Designing a minibinder against a bacterial DUF6036 domain-containing protein

Target sequence: MNREEFDHAVRAAGAILGENELLVIGSQALHASVPGDVPPEAARSIEADIAALDDPNELKADLIDGTIGEVSMFHRTFGYYAQGITRSTAILPRGWQDRLIRYETPNTNRVVAWCLEIHDLWISKALASRRKDIAFCAALIAEELVETDILVCRLEKVDGIEAARRIQAVGLIDGLSGTG

Starting binder: MSLENLSKEEVYERMKKINKAFYVFAEIIYESGGKKSEEEIEEELRKYFKENPEELNEEELEALLDIVLPN

The predicted pose of the binder on its target:
């Protein structure tokens, strides 16, 4: 998504929920950390992963999905969509909530998107480990948008994953950072 | 910031209203072959719901125009 498309999805989600603050994770969170155009691996994604800040029964996620989600009339009309998520959907490094980046533009109509910090985002994609997630991780390193030392530190702050999965993520950091 | 607790019934009623607005919007665009301006689309949306106030009232439509229109 470009910035105008992302702002529209944020504005739409805020208006649908009647809320001025949202959580954004996934590739579109980069809009809060990259001052210019996001890398092509983020720009080609048509999905904005959006959560309400407080959604214990997941009804707000359902409302986002049911109105502006994949295969919605919003998606068919505009060519992009929001996925309603909950905070429990992602495995994230400890302290991620304190590192959220505030995003607001004139086009978000007073809606604030609290976007996942870029190193926490990188770790979440590395742990998901789909081909597109690995391509995203590689792009952030190639664009020098993340620091390897911080990635190692953040990975150590992830709890509740198997040792084999942690070893694979360490291998990804080493492999994408070149011969290091 | 105001947090609003939604009941399951309130969520479904909001879904129905929002989706109705999008279906009417998409139908207006589809029928025109994409040739209508945002002003023309807005005028037709207002006309439809003025004739069908049980589906969305005027206040509800005003709130949804900021969602439905990309600007």
């Amino acid at each position: 998504m470009n910035r105008e498309e992302f702002d529209h999805a944020v504005r739409a989600a805020g208006a649908i929920l009647g809320e001025n603050e949202l959580l954004v994770i996934g590739s579109q969170a980069l809009h809060a950390s990259v001052p210019g155009d996001v890398p092509p691996e983020a720009a080609r994604s048509i999905e904005a992963d959006i959560a309400a800040l407080d959604d214990p029964n997941e009804l707000k996620a359902d409302l986002i999905d049911g109105t502006i989600g994949e295969v919605s009339m919003f998606h068919r009309t505009f060519g992009y969509y929001a996925q309603g998520i909950t905070r429990s959907t992602a495995i994230l490094p400890r302290g991620w909530q304190d590192r959220l980046i505030r995003y607001e533009t004139p086009n978000t109509n007073r809606v604030v998107a609290w976007c996942l910090e870029i190193h926490d985002l990188w770790i979440s994609k590395a742990l998901a480990s789909r081909r597109k997630d690995i391509a995203f991780c590689a792009a952030l390193i190639a664009e020098e948008l993340v620091e390897t030392d911080i990635l190692v530190c953040r990975l150590e702050k992830v709890d509740g994953i198997e040792a084999a999965r942690r070893i694979q993520a360490v291998g990804l950091i080493d492999g994408l950072s070149g011969t290091g | 910031m105001s947090l609003e607790n939604l009941s399951k019934e309130e969520v479904y009623e909001r879904m129905k209203k929002i989706n109705k607005a999008f279906y009417v919007f998409a139908e207006i665009i589809y029928e025109s072959g994409g040739k209508k301006s945002e002003e023309e689309i807005e005028e037709e949306l207002r006309k439809y719901f003025k004739e069908n106030p049980e589906e969305l009232n005027e206040e509800e439509l005003e709130a949804l125009l900021d969602i439905v229109l990309p600007n």

Every structure and every effect described here comes from computational prediction, and none has been measured.

Would the binder be expected to bind better or worse after M15I? Far better. Met15, in the binder's first helix, lies against the target's Asp62, Leu63, Gly66 and Thr67. Isoleucine gives up Asp62 and keeps the rest, while the binder's Phe22 and Ile67 newly reach the target's Thr67 and Phe74, respectively. A shorter, more rigid hydrophobic side chain plausibly seats the helix more snugly. This mutant becomes the parent, the design on which further substitutions are made.

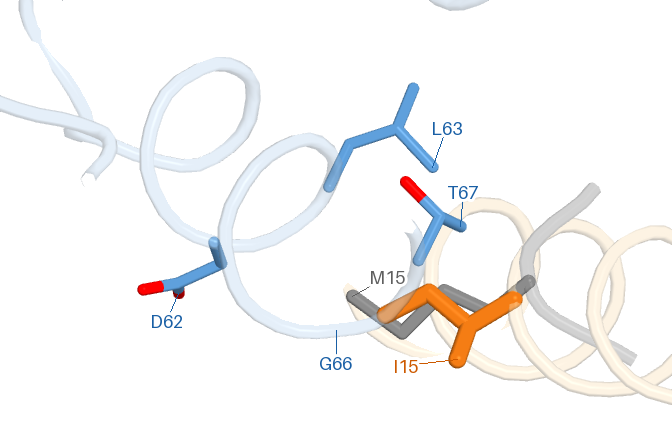
M15I, with the old side chain in gray, the new one in orange, and the target's Asp62, Leu63, Gly66 and Thr67 in blue. Here and below, any dashes link polar atoms that lie close in one sampled model; only those that persist from model to model count as bonds in the text.

Do I15Q and N19Y together improve predicted recognition of the target? No, recognition worsens. Gln15 still meets the target's Leu63 and Thr67 but loses Gly66, while Tyr19 preserves asparagine's hydrogen bond to the Gly66 backbone. A polar amide may be a poor match for leucine, although the bulky tyrosine could share the blame. The parent keeps Ile15 and Asn19.

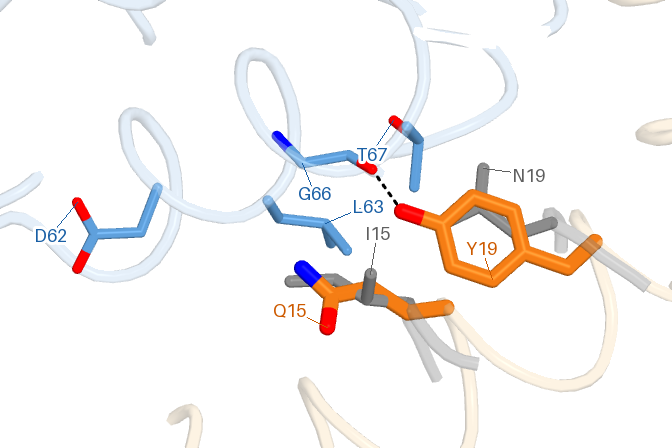
I15Q and N19Y beside the target's Asp62, Leu63, Gly66 and Thr67.

If V68F and N71Y were the only differences from the parent, would predicted binding remain the same? No, it would decrease. Position 68, in the binder's third helix, only grazes the target's Phe78 with either side chain. At the binder's tail, Asn71 hydrogen-bonds to the backbone of the target's Pro106 and rests against Asn109, whereas tyrosine merely brushes Arg11 and Asn107. The rings seem to add bulk without finding a partner, and neither is kept.

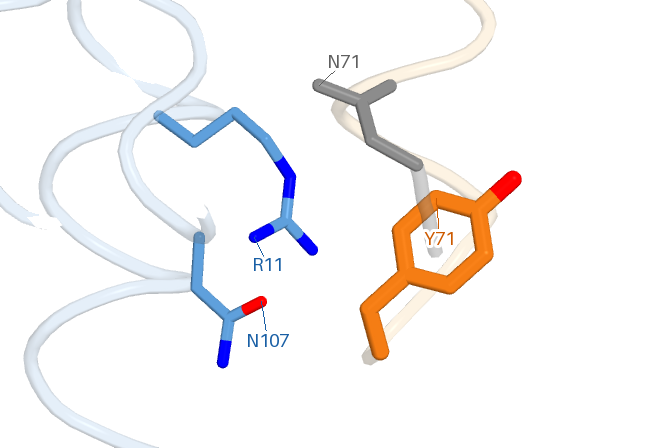
N71Y near the target's Arg11 and Asn107, with the old binder laid onto the new pose.

Would modelled binding be better or worse after L6K, D66P and V68L? Far worse. Positions 6 and 68 remain at the fringe, near the target's Leu59 and Phe78. Pro66 keeps a backbone hydrogen bond to the target's Arg11 and leans against it, but the neighboring binder residue, Ile67, loses the target's Ala15 and Phe74. Proline may distort the third helix, and it removes a negative charge beside an arginine, though this mutant cannot single it out. All three are dropped.

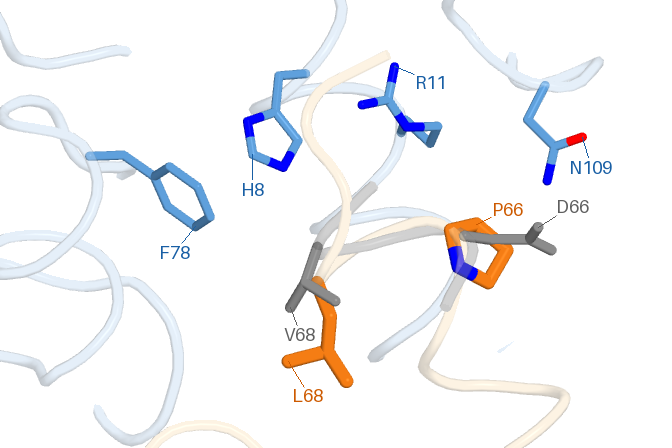
D66P and V68L with the target's His8, Arg11, Phe78 and Asn109.

Does L69R confer better predicted recognition? No, recognition is essentially unaffected. Leu69, in the binder's tail loop, holds the target's Arg11 through a backbone hydrogen bond. Arginine keeps that bond and adds another, to His8. Main-chain atoms are available whatever the side chain, which probably explains the tolerance. The parent stays as it is.

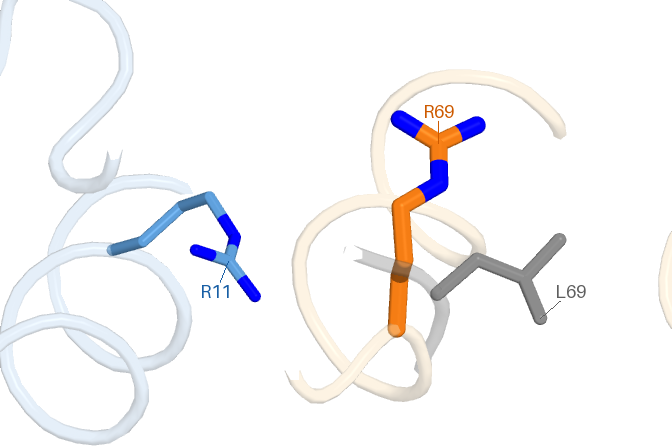
L69R next to the target's Arg11.

With only E4L, F22H and I67M changed, would computed binding remain the same? Yes, about the same. Leu4 loses glutamate's faint touch on the target's Lys60. His22 gives up phenylalanine's contacts with the target's Thr67 and Ile68, but stays against Met73 and Phe74 and hydrogen-bonds to the Met73 backbone and to Thr77. Met67 trades the target's Ala15 for Ile68, retaining Ala12, Ile16 and Phe74. Gains and losses may cancel, and nothing is carried forward.

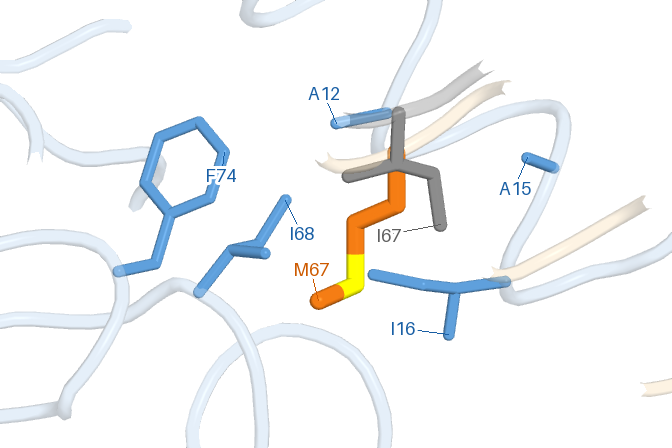
I67M among the target's Ala12, Ala15, Ile16, Ile68 and Phe74.

Would we expect better or worse binding after N19L, F25T and N71T? Much worse. Leu19 cannot make asparagine's side-chain hydrogen bond to the target's Gly66. Phe25, on the first helix, covers the target's Thr77 and Phe78, whereas the small threonine holds neither. Thr71 loses the target's Pro106 and Asn109. Removing the aromatic ring is a plausible cause, but three positions lose their hold at once. The mutant is discarded.

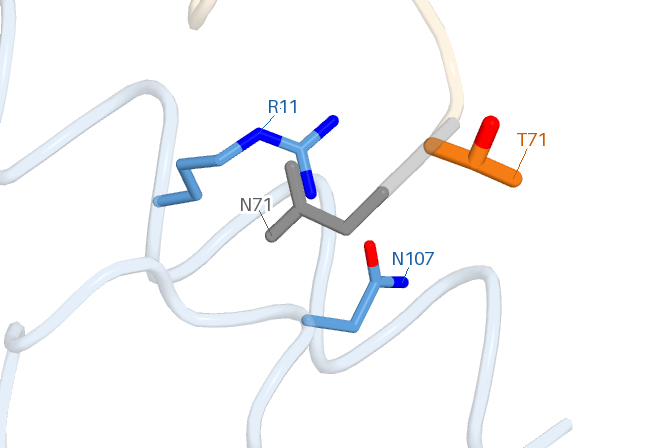
N71T near the target's Arg11 and Asn107, with the old binder superposed on the new pose.

Does N19E improve recognition in the model? No, it hardly changes. Glutamate has no side-chain donor for the backbone of the target's Gly66 and makes no lasting contact. The parent keeps Asn19, but its hydrogen bond appears dispensable, which shifts suspicion in the previous mutant toward positions 25 and 71.

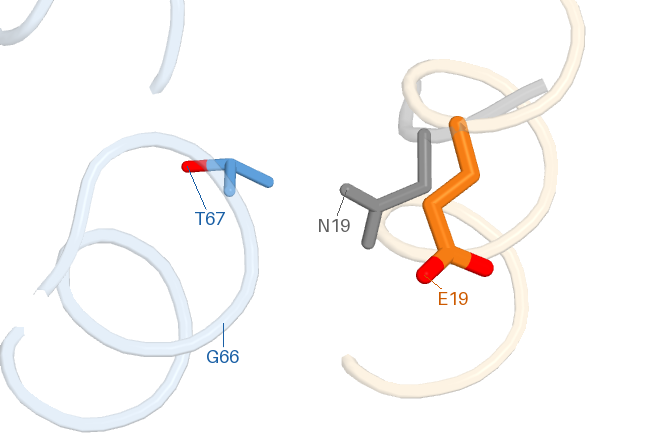
N19E beside the target's Gly66 and Thr67.

If R14W, A26R and I67W were the only differences, would predicted binding hold steady? No, it would fall. Trp14 keeps arginine's contact with the target's Leu63 and hydrogen-bonds to the Ile16 backbone. Arg26 stays against the target's Met73, as alanine does, and adds a hydrogen bond to Thr77. Trp67 extends isoleucine's reach to the target's Arg11 and Ile68. Yet the binder's Phe25 loses the target's Thr77, so these large side chains may be pushing the surfaces out of register. None is kept.

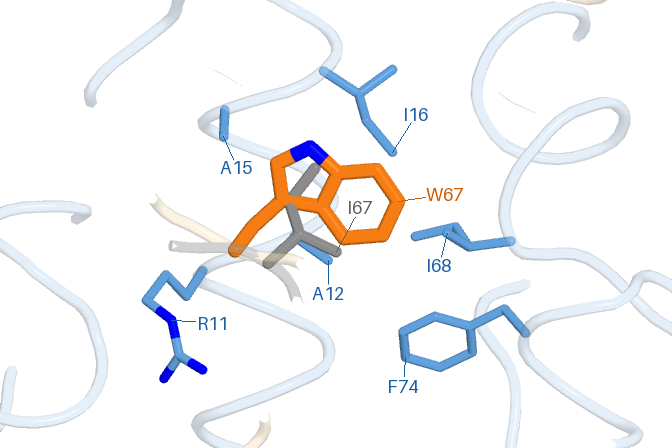
I67W with the target's Arg11, Ala12, Ala15, Ile16, Ile68 and Phe74.

Would the binder be predicted to bind better or worse after L3H, A26H and Y30E? Better. Leu3, in the opening loop, nestles against the target's Leu17, Lys60 and Leu63, while histidine only skims Gly18 and Lys60. His26 exchanges alanine's contact with the target's Met73 for a hydrogen bond to Thr77, and the binder's Asn19 now meets Met73. Position 30 has no stable contact before or after. The new bond may help, but no substitution can be credited alone. All three enter the parent.

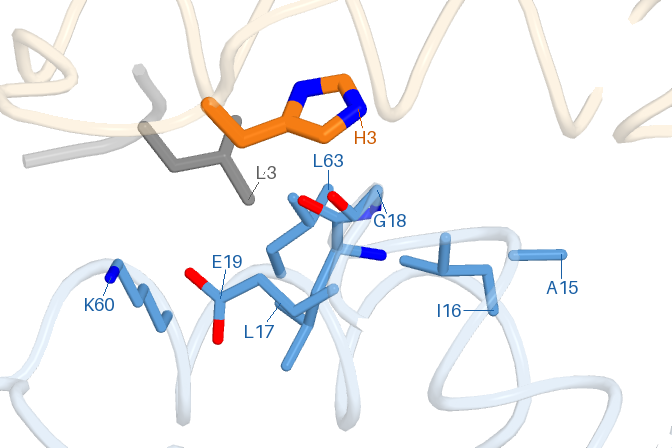
L3H near the target's Ala15, Ile16, Leu17, Gly18, Glu19, Lys60 and Leu63.

Do R14W and L69W enhance predicted recognition? No, it stays much as it is. Trp14 again touches the target's Leu63 and bonds to the Ile16 backbone. Trp69, like arginine before it, keeps the backbone bond to the target's Arg11 and adds one to His8. This fits the idea that position 69 works through its main chain. The parent is unchanged.

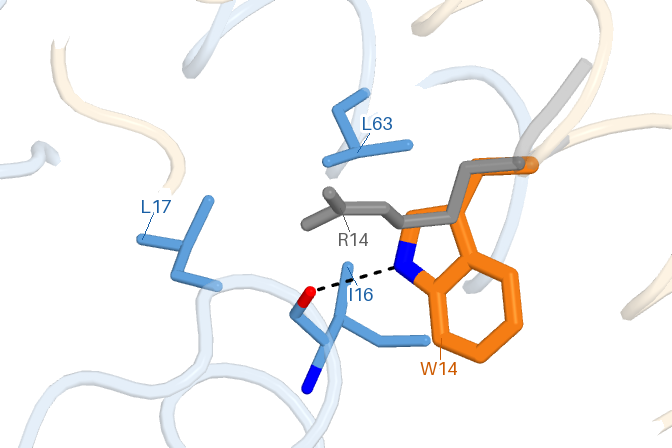
R14W beside the target's Ile16, Leu17 and Leu63.

If only I18V and H26V were changed, would modelled binding remain the same? No, it would increase. Val18 keeps isoleucine's contact with the target's Thr67. Val26 gives up the hydrogen bond to the target's Thr77 and only lightly touches it and Met73, while the binder's Phe22 gains Thr77. Smaller side chains may let the first helix settle, though the contacts say little about why. Both valines are carried forward.

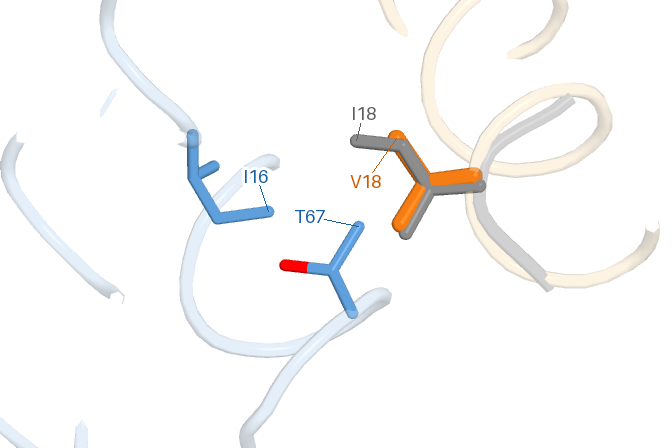
I18V with the target's Ile16 and Thr67.

Would computed binding be better or worse after R14F? Worse. Phenylalanine retains the target's Leu63 and adds Ile16, so the contacts do not explain the decline. It lacks the hydrogen-bond donor that both arginine and tryptophan carry, which might matter near the target's Ile16 backbone. Arg14 stays.

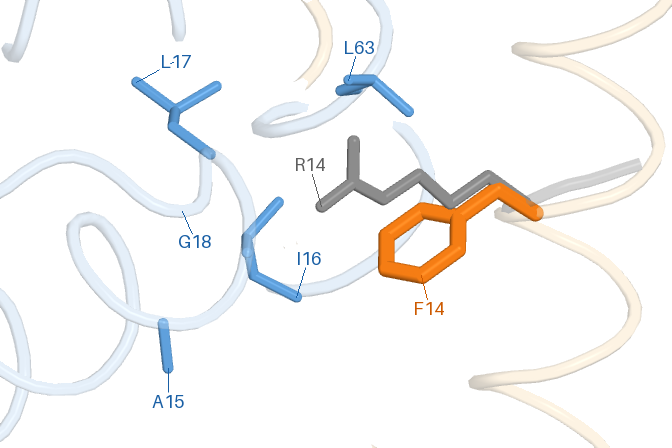
R14F near the target's Ala15, Ile16, Leu17, Gly18 and Leu63.

Do S7T, V18I and I67V improve predicted recognition? No, it is about the same. Position 7 remains a marginal neighbor of the target's Leu59. Ile18 touches the target's Ile16 as well as Thr67, while Val67 loses Ala15 but keeps Ala12, Ile16 and Phe74. One methyl group more or less seems tolerable here, unless the effects offset each other. The parent is retained.

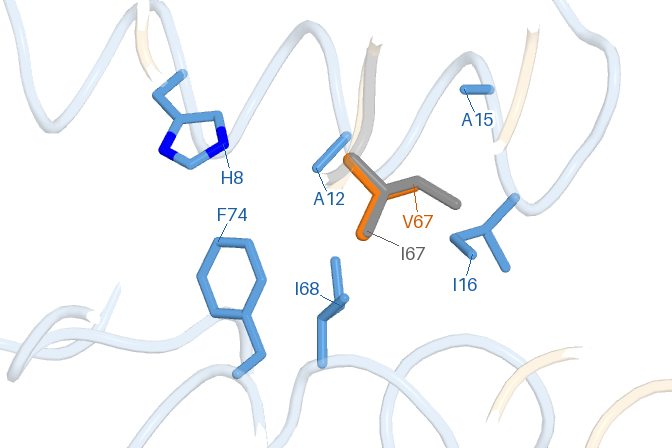
I67V among the target's His8, Ala12, Ala15, Ile16, Ile68 and Phe74.

With I29L, D66W and L69T as the only differences, would predicted binding be unchanged? No, it would weaken. Position 29 still just grazes the target's Thr77, and Thr69 keeps the backbone bond to Arg11. In this parent, Asp66 forms a salt bridge with the target's Arg11 and a hydrogen bond to Asn109. Tryptophan lies against both but replaces neither interaction, and the binder's Pro70 loses the target's His8 and Asn107. The missing carboxylate is the likeliest cause, though it is not isolated. These substitutions are dropped.

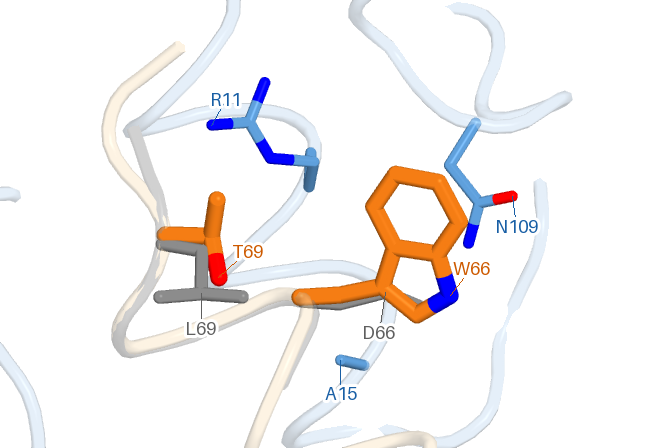
D66W and L69T with the target's Arg11, Ala15 and Asn109.

Would the binder be expected to bind better or worse after V26H and I67V? Neither, it should be similar. His26 regains its hydrogen bond to the target's Thr77, and Val67 again loses Ala15. Meanwhile the binder's Ile15 and Phe25 slip off the target's Leu63 and Phe78, respectively. Since undoing either valine substitution, at 18 or 26, costs little alongside I67V, neither clearly owns the earlier gain. The parent stands.

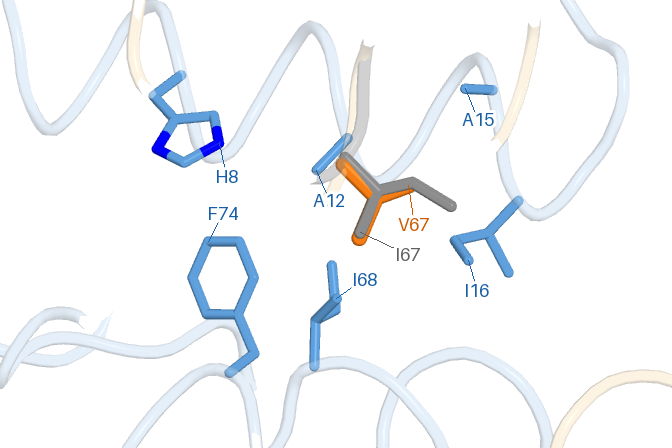
I67V beside the target's His8, Ala12, Ala15, Ile16, Ile68 and Phe74.

The best design carries L3H, M15I, I18V, A26V and Y30E, and is predicted to bind far better than the starting binder: MSHENLSKEEVYERIKKVNKAFYVFVEIIEESGGKKSEEEIEEELRKYFKENPEELNEEELEALLDIVLPN

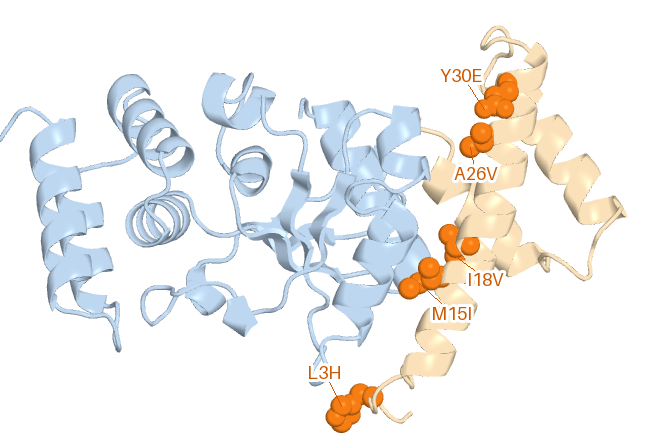
The final complex, with the target in pale blue, the binder in pale orange, and side chains that differ from the start as orange spheres.

So what does this target want? The predictions favor a first helix with compact hydrophobic residues at binder positions 11, 15 and 18, covering the target's Leu59, Leu63, Gly66 and Thr67. Isoleucine at 15 is the clearest single gain. Farther along, they favor rings at 22 and 25 against the target's Met73, Phe74, Thr77 and Phe78, with valine or histidine at 26.

At the binder's other end, they favor a medium-sized hydrophobic residue at 67 against the target's Ala12, Ile16 and Phe74, aspartate at 66 facing Arg11 and Asn109, and a tail whose backbone bonds to Arg11, with Pro70 against His8 and Phe78. Position 69 accepts varied side chains, and the hydrogen bond from 19 appears optional.

The predictions disfavor phenylalanine in place of Arg14. Less certainly, since these substitutions come in groups, they argue against glutamine at 15, threonine at 25, proline or tryptophan at 66, tryptophan at 67, and replacing Asn71. Added bulk often reaches more of this target without improving predicted binding.